The starting design is a nanobody directed at a TfoX/Sxy family protein from Actinomycetes, whose sequence here may be a single domain. All structures and binding effects described below are computed, and none has been measured.

Target sequence: MELLDRVRTLLPDAEEKRMFGGVSFMVEGAMAVAVGPDGLMVRVDRAERESLLDRPGVAEQRMGERVMGGWVRVDAGALAEDAVLREWVGRVVA

Starting nanobody: EVQLVESGGGLVQAGGSLRLSCVASGIPISEHLAAWYRQPPGNERDWVATIIFDRTAYADSVKGRFTVSRDNAKNTLYLQMNSLEPEDTATYYCWDSDPRIWGQGTLVTVSS

Backbone model:
């Protein structure tokens, strides 16, 4: 199952909006996660960002050379297990 | 302390234009994904436009009529709204992804 379909299963009520070459999922009316070619872009609190970046498969979300504050990118390979994907998606609904 | 303060709303006739401002303090809005949302009376908040760096994206219902921009020197996000329709009547909110905060909103009323 493609990552996009897996996220749809976890967020069945979220509106999808296409932006910047990916699919953004809206939670409580605001952009929360996005599925793109490199994996999952996840909205995170600033206080957690540095520790999350230490996890394998997690990197700064970039647009070109510029870093997007408030987001991290999780590589698709790091999301192979459903429990891991559920954890990441769960962060934006909690 | 981080704050977003919207202004520029008001009553305008259909076909008219209005420019909304969102002044940010406590964060450098230029480095963040920022957005405009709107909440029509009795309805849920809906996405209008997003800006990150020099890239923008718009909801289909406003493409070609609305333009989002920012002035980094003033730490201010703008929404230029042209060709306004009664269906654009809503409270408009700016939003920043880091920290996840909303402004208090500014009411736009479009009369026929």
């Amino acid at each position: 199952m493609e990552l996009l379909d897996r996220v749809r299963t976890l967020l069945p009520d979220a509106e999808e909006k296409r932006m910047f070459g990916g699919v953004s999922f809206m939670v409580e009316g605001a952009m929360a996660v996005a599925v793109g070619p490199d994996g999952l872009m996840v909205r995170v609190d600033r206080a957690e960002r540095e520790s999350l970046l230490d996890r394998p498969g997690v990197a700064e979300q970039r647009m070109g050379e510029r870093v997007m504050g408030g987001w991290v990118r999780v590589d698709a390979g790091a999301l192979a297990e459903d429990a891991v994907l559920r954890e990441w998606v769960g962060r934006v609904v909690a | 302390e981080v704050q977003l303060v919207e202004s520029g709303g008001g009553l305008v006739q259909a076909g008219g234009s209005l420019r909304l401002s969102c002044v940010a303090s406590g964060i450098p809005i230029s480095e963040h994904l920022a957005a405009w949302y709107r909440q029509p009376p009795g309805n849920e908040r809906d996405w209008v436009a997003t800006i990150i760096f020099d890239r923008t994206a718009y909801a289909d219902s406003v493409k070609g009529r609305f333009t989002v921009s920012r002035d980094n020197a003033k730490n201010t996000l703008y929404l230029q709204m042209n060709s306004l329709e009664p269906e654009d009547t809503a409270t408009y909110y700016c939003w920043d992804s880091d920290p996840r905060i909303w402004g208090q909103g500014t009411l736009v009323t479009v009369s026929s």

Residues are numbered sequentially along each chain, without an antibody numbering scheme. The binder's CDR2 covers a hydrophobic patch formed by target M19, F20, M63 and M68, while L33 in CDR1 rests against target M31, M68 and W71. Framework residues also take part: Y37 hydrogen-bonds to the backbone of target M31, and W47 lies across target K17, M19 and M26. In CDR3, D98 forms a salt bridge with target R46.

The predicted effect of the first candidate, T56I/A57G, is weaker binding. In the starting CDR2, T56 only grazes target F20, whereas A57 sits against both M19 and F20. Glycine removes that methyl group and loosens the backbone, which may be costly, but the candidate cannot be placed reliably and the two edits are not separated. The starting design remains the working design.

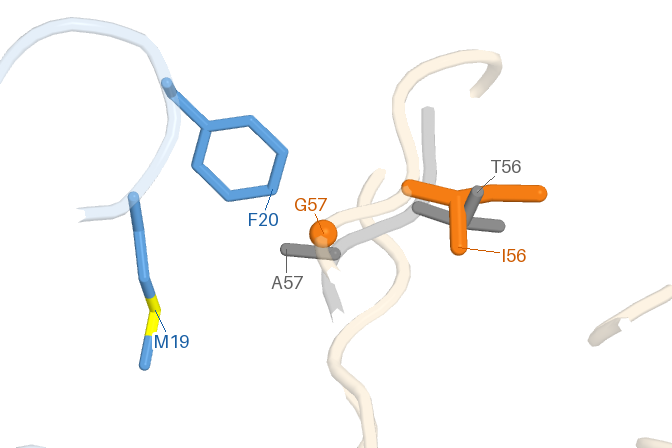
T56I/A57G beside target M19 and F20, with old side chains in gray, new ones in orange and target residues in blue. The close-ups each come from a single predicted structure, whose polar contacts are dashed; the text follows the consensus of the predictions, so the two can differ.

With L33M/F53D, the predicted hold on the target is much looser. Binder F53 in CDR2 normally lies along target M63, R66, V67 and M68, and aspartate puts a charge on this largely nonpolar stretch. Methionine also replaces the branched L33 with a more flexible chain. Either could hurt, and no dependable pose emerges to distinguish them.

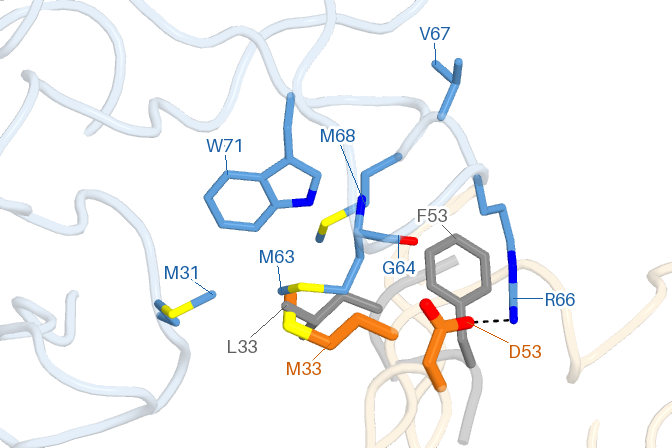
L33M/F53D with target M31, M63, R66, V67, M68 and W71.

According to the model, H32M probably lowers affinity. This CDR1 histidine makes only marginal contact with target R46, and the candidate's placement is uncertain, so the contacts do not explain the loss.

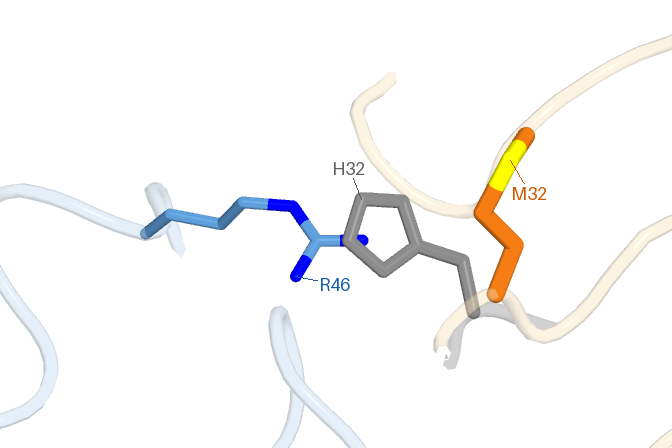
H32M beside target R46.

In the T56I/S97E candidate, the predicted bond with the target is stronger than in the working design. Binder E97 in CDR3 keeps the serine's hydrogen bond to target W71 and adds a salt bridge to R46, while I56 still only brushes F20. Binder H32 settles against target R46, although backbone hydrogen bonds to target G69 and G70 are lost. The new charge pair is a plausible source of the gain, but it is not tested alone. Both edits are carried forward.

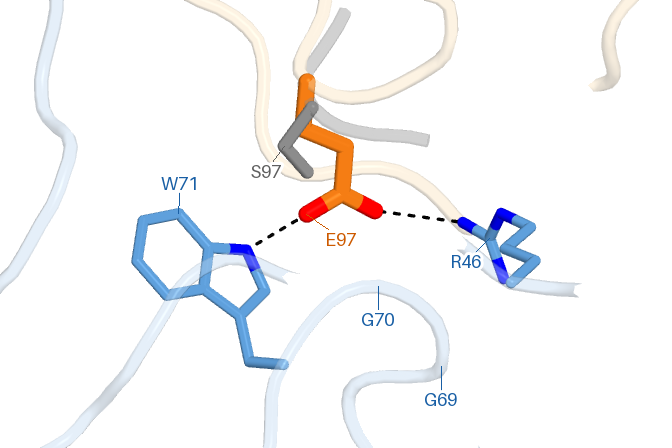
S97E with target R46, G69, G70 and W71.

For P99G, the computed verdict on binding is favorable. Neither residue makes lasting contact with the target, so the effect is presumably indirect, with glycine freeing the CDR3 backbone. Binder E97 now leans on target W71, while binder R100 gives up a salt bridge to target D45. G99 joins the working design.

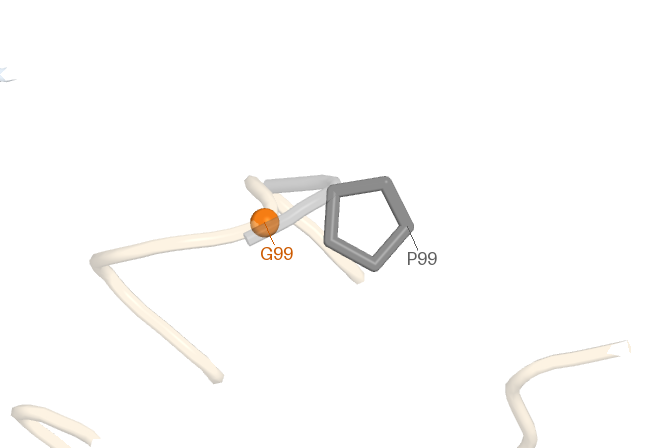
P99G, with no target residue near enough to be drawn.

I52V/E97M is expected to make binding much weaker. Valine shortens a CDR2 side chain that reaches target F20, M63 and M68, and methionine removes the acid beside target W71. Poorer filling of the patch or the lost charge could be responsible, but the model finds no trustworthy arrangement to inspect.

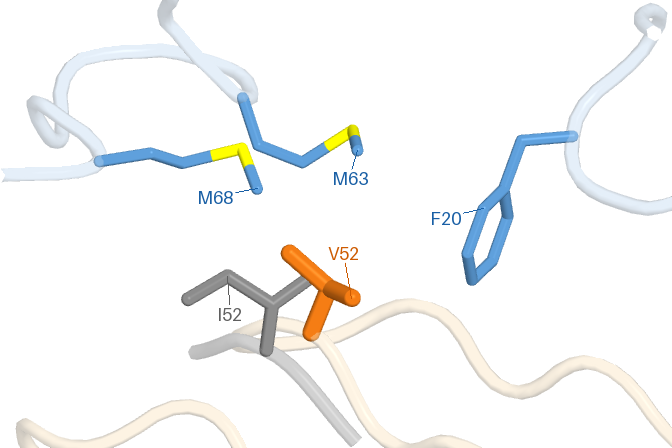
I52V with target F20, M63 and M68.

I52M on its own gives a much looser predicted hold. Methionine meets the same target residues as isoleucine, F20, M63 and M68, but binder F53 loses target V67 and M68, and binder E97 comes away from W71. The longer side chain seems to unsettle its neighbors in this setting, and the edit is set aside.

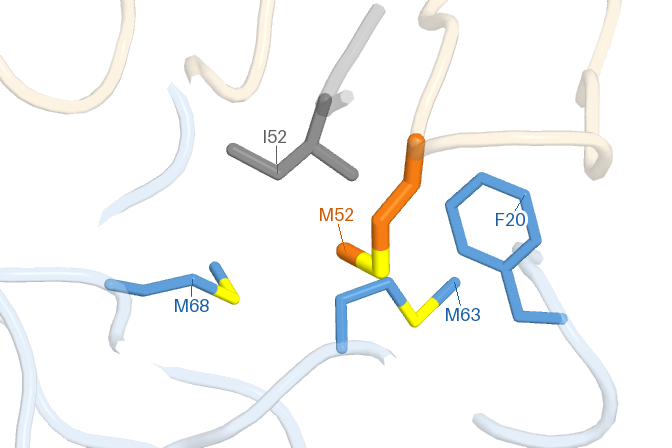
I52M with target F20, M63 and M68.

Per the model, H32M/I52M probably raises affinity. The binder shifts on the target: position 32 trades a hydrogen bond to target R46 for a light touch on M63, and M52 keeps F20 and M63 but leaves M68. Binder L33 moves from target M31 and W71 to M63, while binder I27 reaches target R66 and F53 reaches G64. Each edit was unfavorable alone, H32M in the starting design, so the gain appears to depend on the combination and its new pose. This candidate becomes the working design.

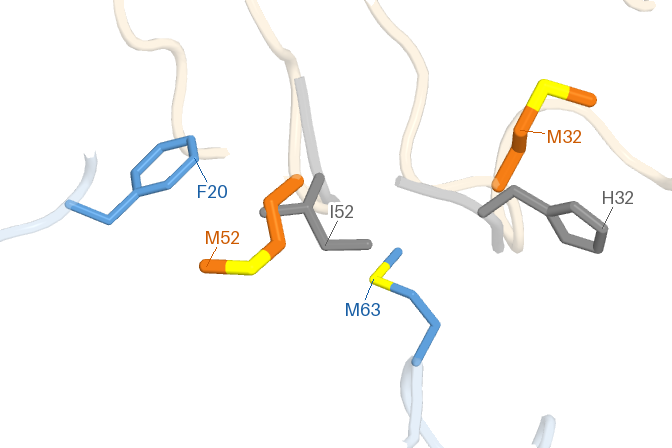
H32M/I52M with target F20 and M63, the earlier binder superimposed on the new pose.

In E31W/A57K, the modelled bond is far weaker than in the working design. Binder E31 in CDR1 skims target M63 and R66, and tryptophan adds considerable bulk there. Lysine brings a long, charged chain to where A57 fits against target M19 and F20. Crowding is a reasonable guess, though the candidate has no well-defined position.

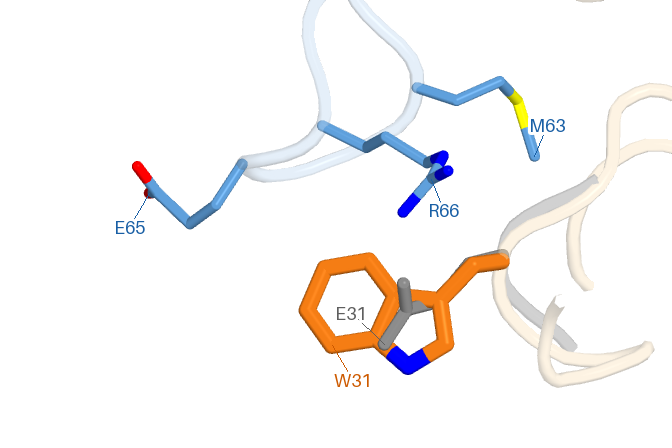
E31W near target M63, E65 and R66, with the candidate overlaid on the earlier pose.

For S30T/F53Q, the predicted verdict is neutral. Binder position 30 in CDR1 stays at the fringe of target M63. Glutamine at 53 retains M63 but loses G64, and binder Y37 slips off target G29. An aromatic ring at 53 therefore seems dispensable in this pose. The working design is unchanged.

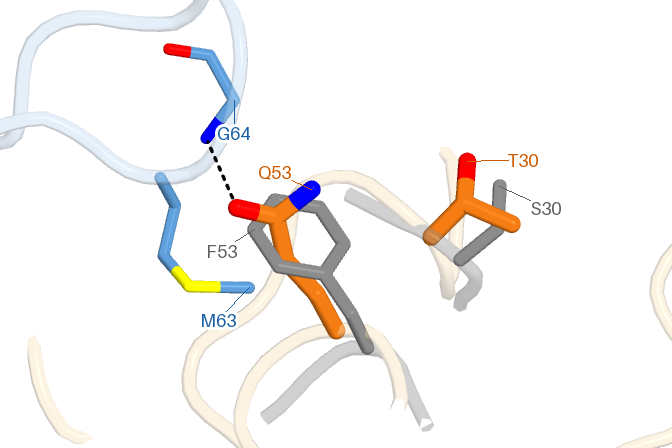
S30T/F53Q beside target M63 and G64.

The computed result of L33I/R100N is much weaker binding. Binder L33 nestles against target M63 and M68, and isoleucine moves its branch closer to the backbone. R100 in CDR3, despite lying against the like-charged target R43, hydrogen-bonds to the backbone of target V44 and G70, which the shorter asparagine may not reach. Without a credible pose, both explanations remain tentative.

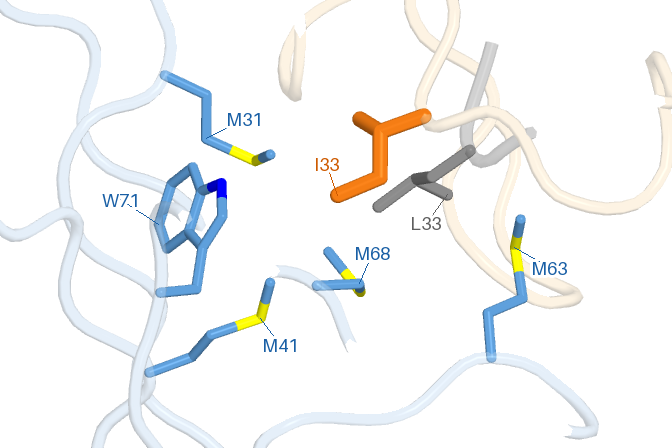
L33I with target M31, M41, M63, M68 and W71.

M32E/L33A loosens the computed hold considerably. The binder shifts, and E32 gains a salt bridge to target R46, a contact with M68 and a hydrogen bond to the backbone of G69. However, A33 loses target M63 and scarcely reaches M68, and binder E44 comes near the like-charged target E15. The new polar contacts apparently cannot offset the lost hydrophobic fit and the altered pose.

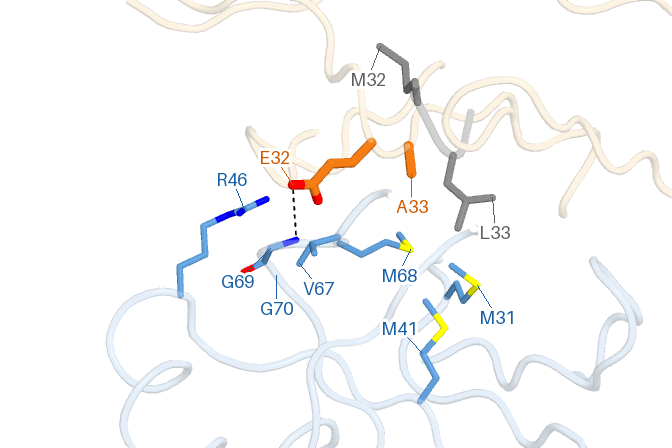
M32E/L33A with target M31, R46, M68 and G69.

The model suggests that W95R/D98L lowers affinity sharply. In CDR3, arginine keeps only a trace of the tryptophan's contact with target A30. L98 finds a broad surface on target M41, Q61, M63, M68 and W71, but forfeits the aspartate's salt bridge to R46 and its hydrogen bonds to the G69 and G70 backbone. This suggests that added nonpolar contact is a poor substitute for those polar anchors, although W95R may share the cost.

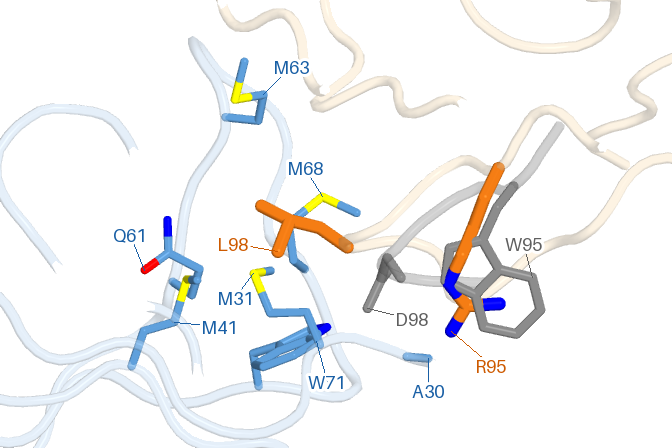
W95R/D98L with target A30, M41, Q61, M63, M68 and W71.

With M52I/E97T, the predicted bond is much weaker than in the working design. Isoleucine regains target M68, while T97 rests on target W71 without the glutamate's M31 contact or its backbone hydrogen bond to W71. The binder's I27, L33 and F53 lose target R66, M63 and G64, respectively. These contacts arrived with H32M/I52M, so the candidate may partly undo that rearrangement.

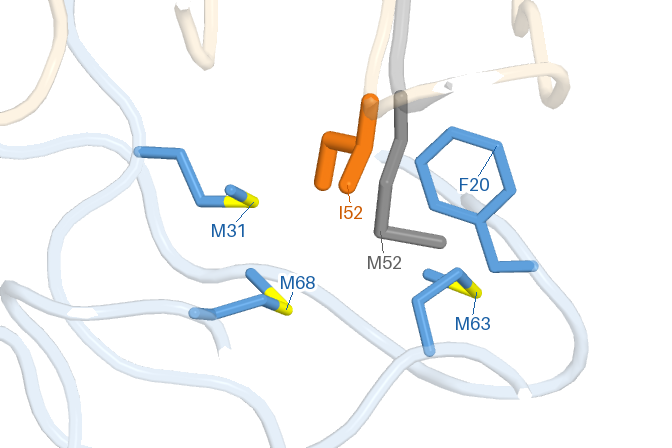
M52I with target F20, M31, M63 and M68, the earlier binder superimposed on the new pose.

The modelled verdict on L33A/M52I is unfavorable. Binder I52 meets target F20 and M63 just as methionine does, whereas A33 keeps M63 but loses M68. A gap left by the smaller residue is a likely contributor, though the reversion at 52 may also matter.

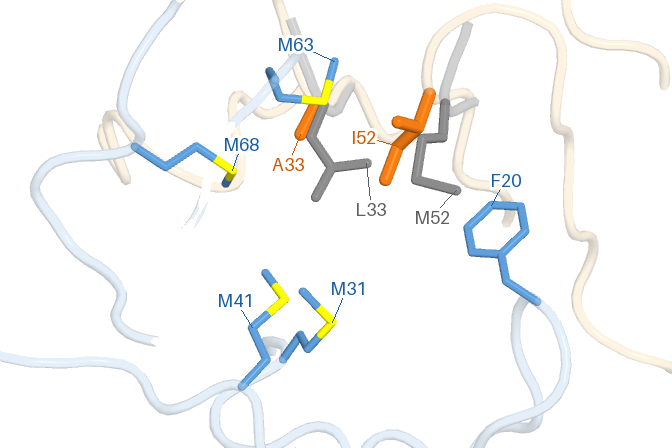
L33A/M52I with target F20, M31, M41, M63 and M68.

R55D/I56V is predicted to weaken binding. Both CDR2 positions keep their relation to target F20, with 55 against it and 56 at its edge, so the contacts offer little explanation. Aspartate may simply cover the ring less well than the long aliphatic stem of arginine.

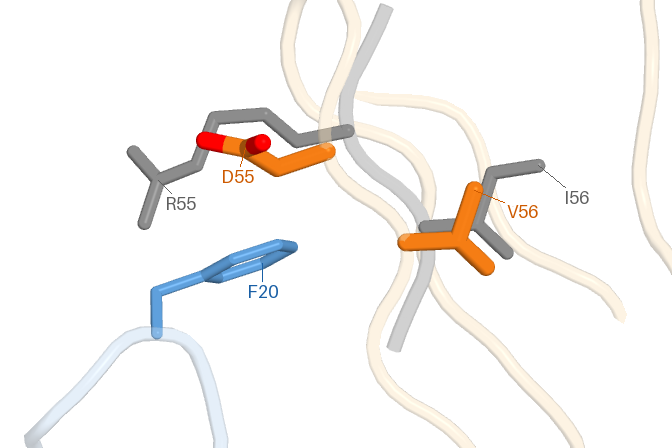
R55D/I56V beside target F20.

S30T/A57R leaves the expected hold far looser, and the candidate cannot be positioned with confidence. S30T, at the margin of target M63, was part of a neutral pair earlier, so suspicion falls on arginine replacing the compact A57 against target M19 and F20. Every candidate that changes this alanine fares worse, although each carries a second edit.

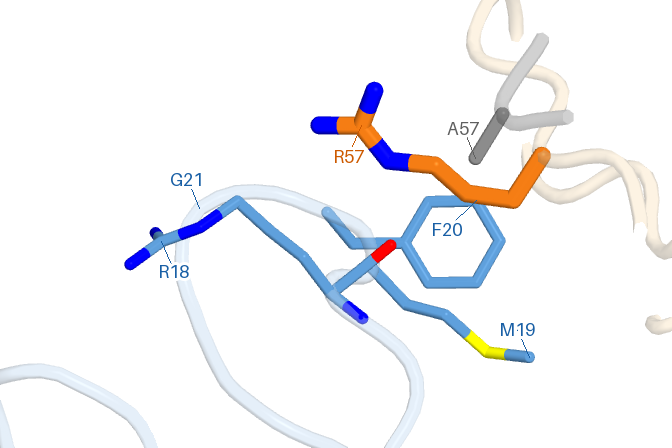
A57R with target R18, M19, F20 and G21.

The best design overall carries H32M/I52M/T56I/S97E/P99G. It is predicted to bind far better than the starting nanobody, and its interface is modelled with confidence.

Final sequence: EVQLVESGGGLVQAGGSLRLSCVASGIPISEMLAAWYRQPPGNERDWVATIMFDRIAYADSVKGRFTVSRDNAKNTLYLQMNSLEPEDTATYYCWDEDGRIWGQGTLVTVSS

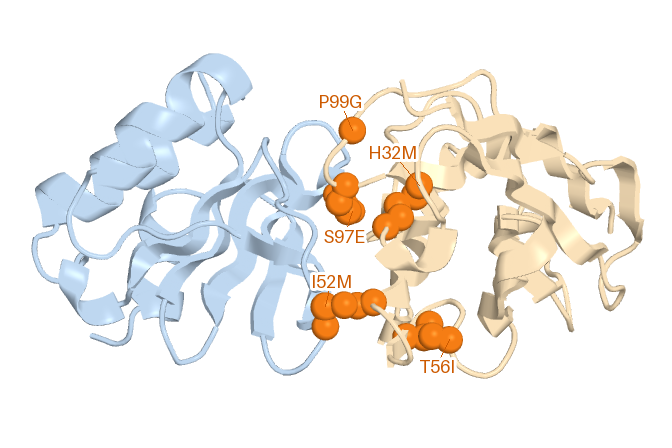
The final complex, with the target in pale blue, the binder in pale orange and the side chains that differ from the start as orange spheres.

For this target, the predictions favor close hydrophobic coverage of M19, F20, M63 and M68. On the binder, that means leucine at 33, a small alanine at 57, and methionine at 52 provided it is paired with methionine at 32. Position 53 appears to accept either phenylalanine or glutamine. Framework Y37 and W47, along with W95 in CDR3, extend the interface over target K17, M26, A30 and M31, though the two framework residues were never edited.

In CDR3, the predictions favor aspartate at 98 facing target R46, arginine at 100 reaching the backbone of target V44 and G70, glutamate at 97 beside target M31 and W71, and a flexible glycine at 99. They argue against long, charged side chains at 57, shrinking 33, placing aspartate at 53 or 55, and trading the CDR3 charges for neutral residues. Most of these preferences are inferred from paired edits, and as positions 32 and 52 show, the predicted value of an edit can depend on what accompanies it.